# Reading a minibinder's interface with an L,D-TPase domain

A phenylalanine sits in an arginine-rich loop of our target, an L,D-TPase catalytic domain-containing protein from Alphaproteobacteria. A 92-residue minibinder meets that loop with its helices, while its strands pair with target strands. All structures and binding effects here are computed, and none is measured.

Target sequence: MGRTFPCSIGRGGIVPARAKREGDGATPDGTHRIVGMLYHPARLTPPADWALPTAPSGGWSDDSADPDYNLMVRLPHGHSHERLQRPDPLYDLILITDWNWPQAEPGRGSAIFLHTWRRPRFPTAGCVAFARADLLWIARRIKHRTRLIIRR

Starting binder: GSLIDWKKLMQDKKYSIAFDLFNYLRGILGLSKNEAEKIVLEALKIKDEKEFYKFVEKVYDKIAKYAKKSPGIVATFGDPDYDPDDLVVRYN

Backbone model:
Amino acid sequence: MGRTFPCSIGRGGIVPARAKREGDGATPDGTHRIVGMLYHPARLTPPADWALPTAPSGGWSDDSADPDYNLMVRLPHGHSHERLQRPDPLYDLILITDWNWPQAEPGRGSAIFLHTWRRPRFPTAGCVAFARADLLWIARRIKHRTRLIIRR
Amino acid sequence: GSLIDWKKLMQDKKYSIAFDLFNYLRGILGLSKNEAEKIVLEALKIKDEKEFYKFVEKVYDKIAKYAKKSPGIVATFGDPDYDPDDLVVRYN
Repeated sequence: MGRTFPCSIGRGGIVPARAKREGDGATPDGTHRIVGMLYHPARLTPPADWALPTAPSGGWSDDSADPDYNLMVRLPHGHSHERLQRPDPLYDLILITDWNWPQAEPGRGSAIFLHTWRRPRFPTAGCVAFARADLLWIARRIKHRTRLIIRR
Repeated sequence: GSLIDWKKLMQDKKYSIAFDLFNYLRGILGLSKNEAEKIVLEALKIKDEKEFYKFVEKVYDKIAKYAKKSPGIVATFGDPDYDPDDLVVRYN
């Protein structure tokens, strides 16, 4: 049989993909694909040969007005963004989905990642979060373009 | 009207931690903007990095006591409705 992992989703719940908007705290339903794997090279051995290291200058734009909206950017950056290297371990391992990527429609939402949770079952702002050991297990199995299916 | 200059803080490495804490205080505990910012500001006044993280972790422990968790959301390989290699996220 298969394997099941506890996870958490956005505090806004799972919403229809057509209704997802930047800042709504929701996780969009539908069929997505894993398109990247990032890891913190000072904290984690790469889980797979296609994983790429994060850098201190690595960011991810979440500003709908940014020409680079929902893309990786080099810091310092003049638009709103997240840092991909965080002081906490939440982004030590990131799986990137193709939600509104790479040709982002402004306002439809940025950065739906798979990452580690802060506490078991704590909601996110839209990402899907796991225990660190579970995410590592997933990362070792998952392939580039693996389908991520999110259903109510 | 903010107690915290979030735009200036965005340039600080503590930003992501401070912003996450603020949002959890607001979203899970239902604190007002002012109440949540006071707690975050208290954290940001801690000069020692280890003590800053210790304070933040203690606040999360308190939040965890009151957090309503989503019942039974799981991710599954081998969901019978989908291909064995699909990772399927849904309520169980």

Each step makes substitutions in the working design, the best binder so far, and is judged against it.

## Step 1

Is F to M at position 77 likely to strengthen binding?

Result: No, it is predicted to be neutral. On the binder's first strand, methionine keeps the backbone hydrogen bond to target R3 and contact with W137 and R141, but loses F5 and I138. F77 stays.

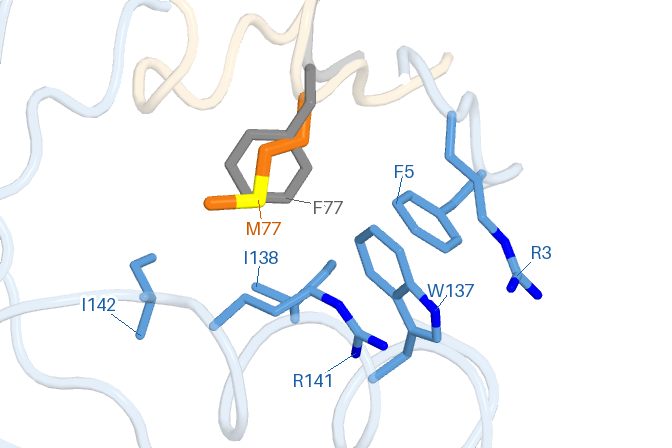
F to M at position 77, old side chain gray and new orange, with target F5, W137, I138 and R141 in blue. Dashes in these pictures mark polar contacts in a single prediction; the text counts only contacts that most of the models share.

## Step 2

Does K to L at position 69 leave the target bound more firmly?

Result: No, just as firmly in the prediction. This binder loop position still rests against target R121 and now reaches F122, the loop's phenylalanine, without evident benefit. K69 stays.

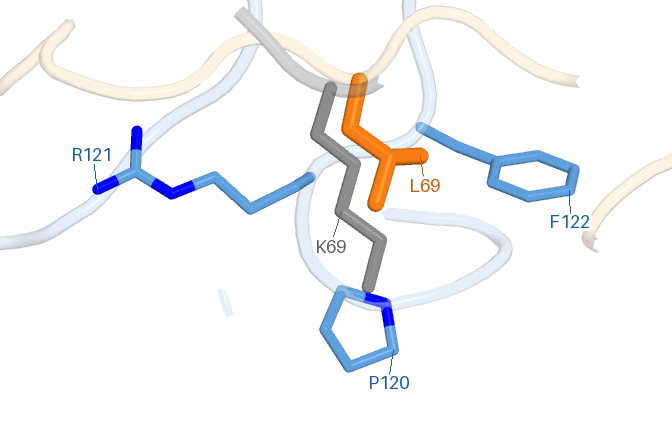
K to L at position 69, with target P120, R121 and F122.

## Step 3

Do E to D at position 57 and T to S at position 76 weaken the interaction?

Result: No, the modelled interaction is essentially unaffected. Both smaller residues preserve the chemistry: binder D57, on the fourth helix, keeps the salt bridge to target R119, and binder S76 the hydrogen bond to target T4. Neither is adopted here.

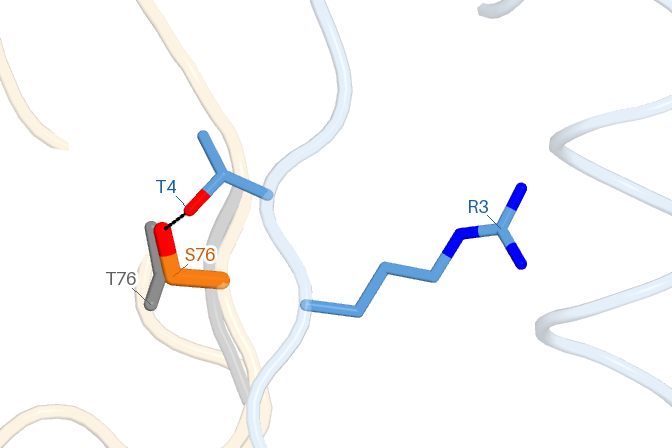
T to S at position 76, with target R3 and T4.

## Step 4

Is binding impaired by D to Q at position 86?

Result: Yes, predicted binding is impaired. In the loop before the binder's second strand, a salt bridge to target R147 becomes a hydrogen bond. Losing the charge may explain the cost, though binder D20 also loses its bridge to target R86. D86 stays.

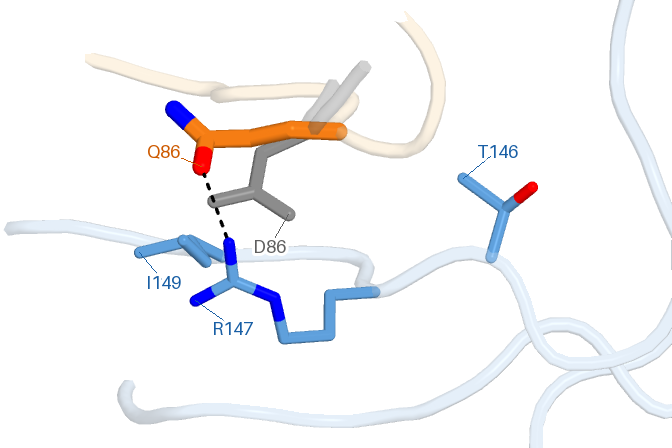
D to Q at position 86, with target T146, R147 and I149.

## Step 5

Are I to M at position 73 and R to E at position 90 likely to strengthen binding?

Result: No, they are predicted to weaken it. On the binder's strands, M73 adds target I14 to its C7 and I9 contacts, while E90 lies against target R151 without forming a salt bridge. The binder shifts, and its D20 loses target R86 and R118. Either substitution could be responsible, and both are dropped.

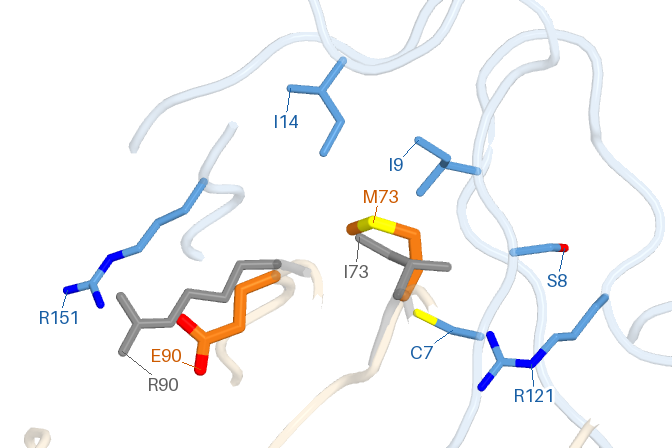
I to M at position 73 and R to E at position 90, with target C7, I9, I14 and R151.

## Step 6

I'm curious: do E to D at position 42 and F to Y at position 77 hold the target more firmly?

Result: No, the computed hold is about the same. Position 42, on the binder's third helix, has no lasting target contact either way. Binder Y77 keeps target W137 and R141 but trades F5 and I138 for I142. Neither is kept.

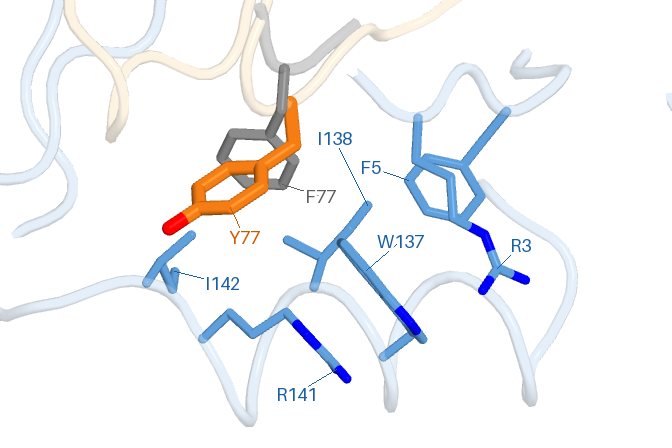
F to Y at position 77, with target F5, W137, R141 and I142.

## Step 7

Does T to H at position 76 weaken the interaction?

Result: No, the predicted interaction hardly changes. Histidine only grazes target R3 and T4, so threonine's hydrogen bond to T4 seems dispensable. The working design stands.

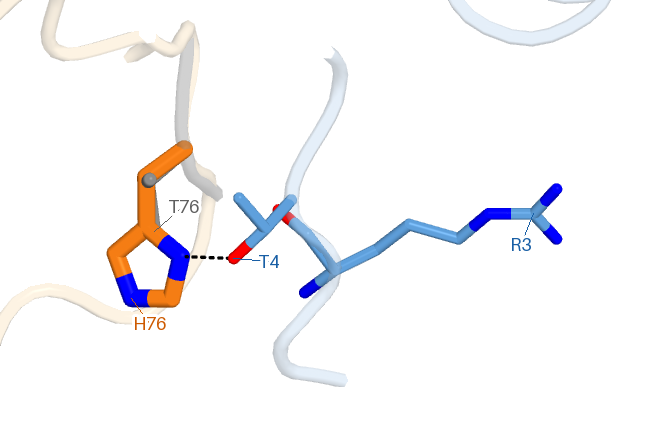
T to H at position 76, with target R3 and T4.

## Step 8

Is binding impaired by S to N at position 70?

Result: Not at all; it is predicted to be enhanced. Serine in this binder loop brushes target R121, and asparagine finds no consistent partner, so local contacts do not explain the gain. Elsewhere, binder Y24 and I28 settle against target R118 and F122, respectively, which may help. N70 is carried forward.

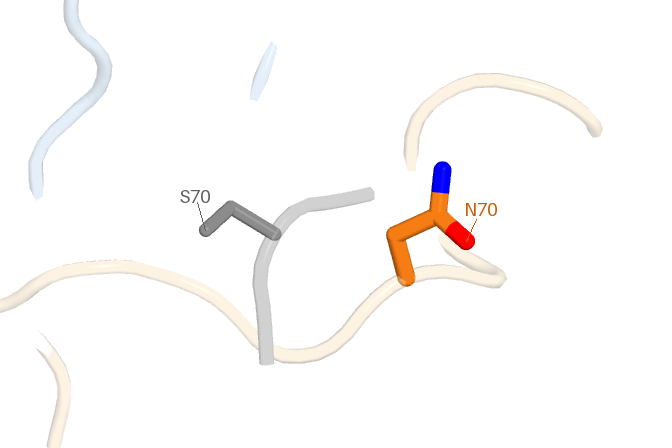
S to N at position 70, with the old binder laid onto the new pose.

## Step 9

Are D to Q at position 20 and F to M at position 77 likely to strengthen binding?

Result: No, they are expected to weaken it greatly. On the binder's second helix, Q20 gives up the salt bridges to target R86 and R118. Binder M77 again loses target F5 and I138, and the binder repositions. Methionine alone was neutral earlier, so the lost charge is the likelier cause, though it is not isolated. Both are dropped.

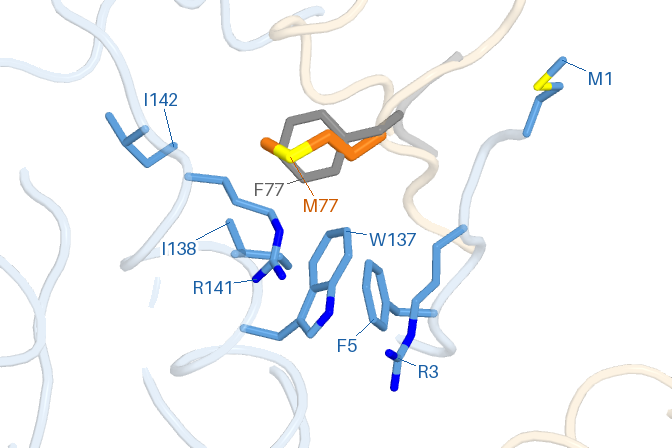
F to M at position 77, with target F5, W137, I138 and R141.

## Step 10

What do you think: do I to Y at position 28 and D to E at position 86 leave the target bound more firmly?

Result: No, far less firmly, by prediction. On the binder's second helix, Y28 keeps target P123 but exchanges F122 for R11. Binder E86 remains acidic yet loses the bridge to target R147. Either loss could matter, and neither substitution is kept.

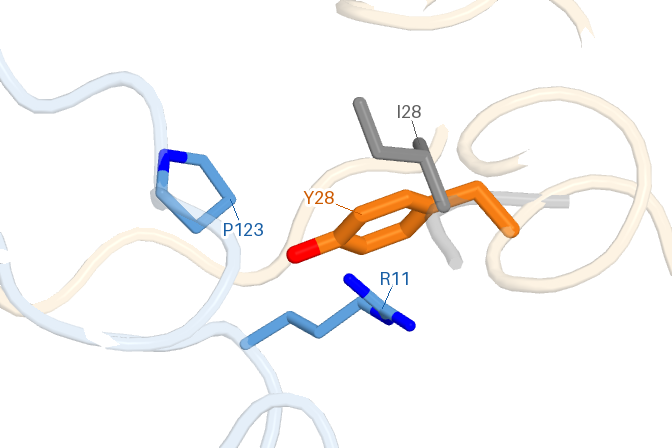
I to Y at position 28, with target R11 and P123 and the old binder laid onto the new pose.

## Step 11

Do Y to F at position 60 and D to E at position 86 weaken the interaction?

Result: Yes, the modelled interaction weakens sharply. Lacking the hydroxyl, F60 on the binder's fourth helix loses the hydrogen bond to target R118, and contact with R119 and F122 also goes. Binder E86 keeps its bridge to target R147 this time, but it features in both this drop and the previous one, so F60 cannot take sole blame. Both are dropped.

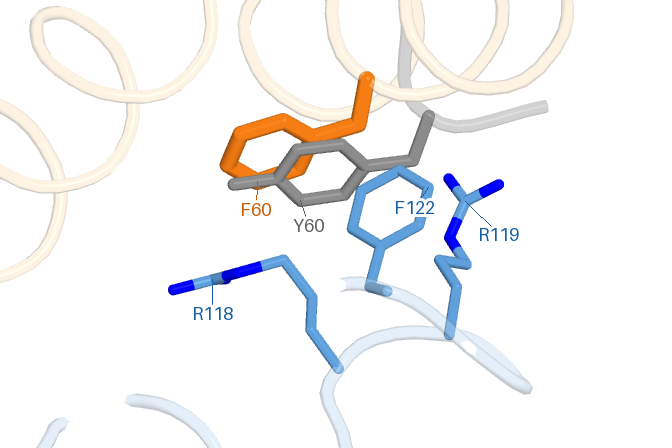
Y to F at position 60, with target R118, R119 and F122.

## Step 12

Is binding impaired by F to Y at position 77 alone?

Result: Yes, it is computed to be impaired. Tyrosine loses target F5 and I138 while gaining R141. Its hydroxyl may suit this hydrophobic patch poorly, but similar losses were tolerated in step 6, so the cost appears to depend on the rest of the binder. F77 stays.

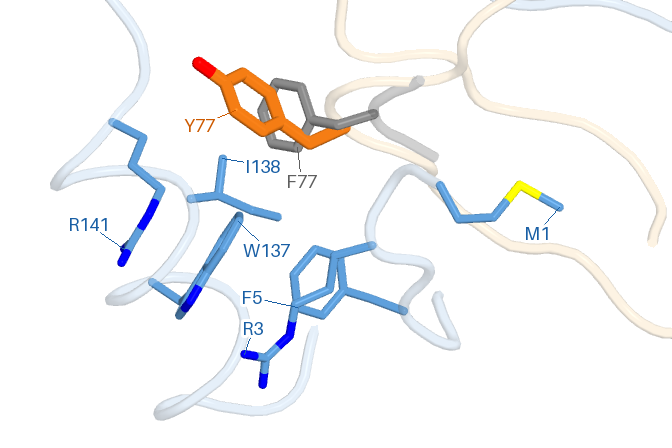
F to Y at position 77, with target F5, W137, I138 and R141.

## Step 13

Are Y to D at position 24 and E to D at position 57 likely to strengthen binding?

Result: Yes, that is the prediction. On the binder's second helix, D24 gives up tyrosine's packing against target R118, F122 and P123, and only skims R11, R118 and F122. Binder D57 keeps the bridge to target R119 and adds a backbone hydrogen bond to it. Extra negative charge near arginines may help, as may binder S16's new contact with target R86, but neither substitution is tested alone. Both join the working design.

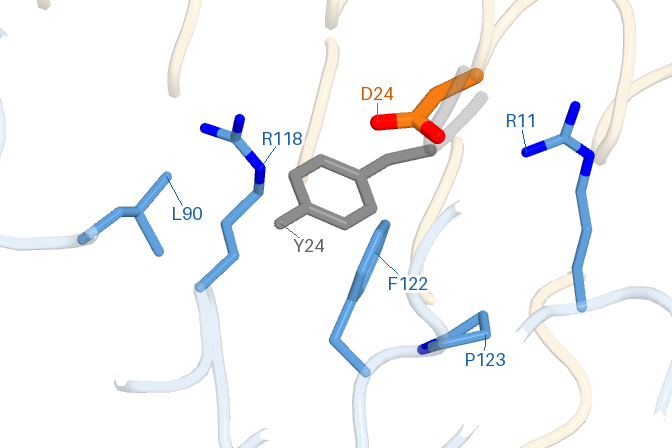
Y to D at position 24, with target R11, R118, F122 and P123.

## Step 14

Does A to L at position 75 hold the target more firmly than the working design does?

Result: No, the expected hold is just as firm. On the binder's first strand, leucine keeps target F5 and F130 and reaches I138. Binder F77 meanwhile loses target F5, I138 and R141, so gains and losses may cancel. A75 stays.

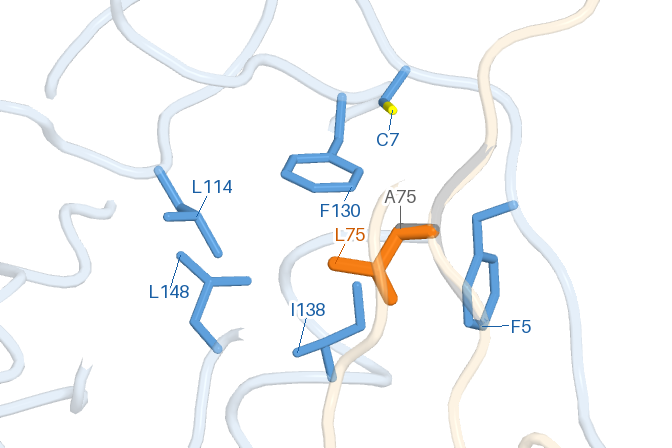
A to L at position 75, with target F5, F130 and I138.

## Step 15

Do M to N at position 10 and Y to D at position 82 weaken the interaction?

Result: No, it is predicted to be essentially unaffected. On the binder's first helix, N10 replaces packing around target H79 and H81 with contact at P76 and hydrogen bonds to H77 and R83. Binder loop residue D82 lets go of target I149 and R151. These effects may offset each other, and neither substitution is kept.

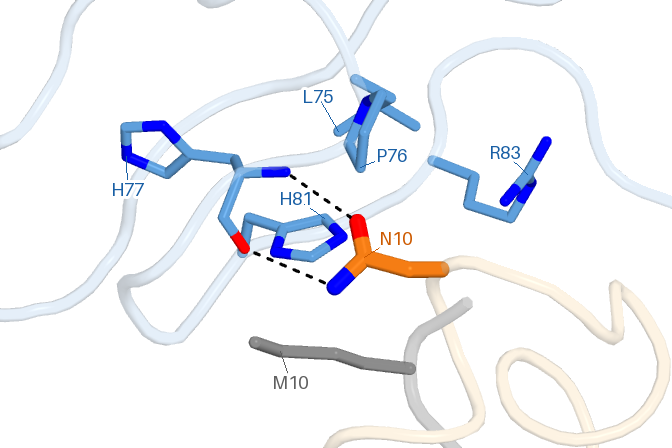
M to N at position 10, with target P76, H77, H81 and R83 and the old binder laid onto the new pose.

## Step 16

Is binding impaired by F to K at position 19?

Result: Not at all; modelled binding is enhanced. Phenylalanine on the binder's second helix has no stable target partner. Lysine forms a salt bridge with target D62 and hydrogen bonds to S80 and the backbone of H81. Its long, positively charged side chain appears to suit this polar patch. K19 is kept.

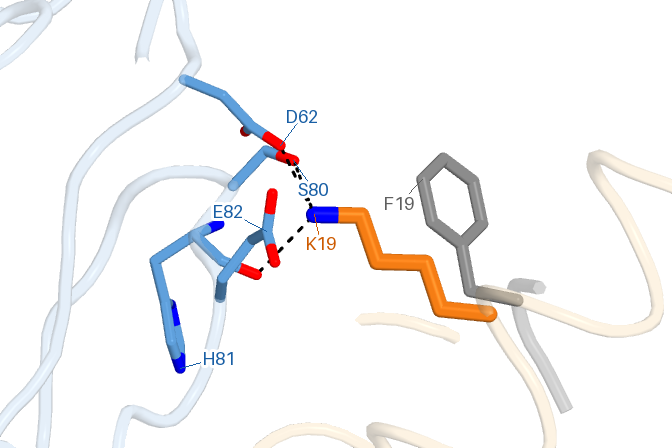
F to K at position 19, with target D62, S80, H81 and E82.

## What this target wants

The best design carries K19, D24, D57 and N70, and is predicted to bind far better than the start.

Final binder: GSLIDWKKLMQDKKYSIAKDLFNDLRGILGLSKNEAEKIVLEALKIKDEKEFYKFVDKVYDKIAKYAKKNPGIVATFGDPDYDPDDLVVRYN

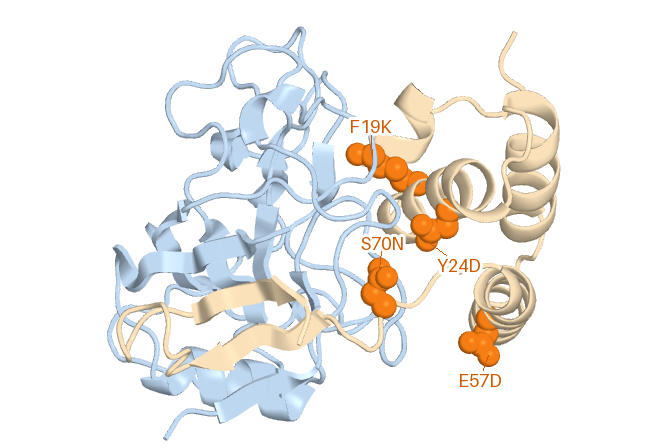
The final complex, target pale blue and binder pale orange, with side chains that differ from the start as orange spheres.

The predictions favor charges matched to each patch. Binder D20 faces target R86 and R118, acids at binder positions 57 and 61 meet target R119, binder D86 meets target R147, and binder K19 reaches target D62. Binder D24 is favored together with D57, and N70 for reasons the contacts leave unclear.

They also favor keeping nonpolar surfaces covered. Binder I28, Y60, I63, A64 and A67 surround target F122, while binder F77 lies against target F5, W137 and I138, where neither methionine nor tyrosine improves on it. Binder positions 75, 77, 87 and 89 pair their backbones with target strands. Positions 69, 75 and 76 tolerate the alternatives tried.

The predictions argue against neutralizing binder D86 and, depending on context, against tyrosine at 77. On the weaker evidence of paired substitutions, they also disfavor neutralizing D20, lengthening D86, putting tyrosine at 28, removing Y60's hydroxyl, and combining M73 with E90.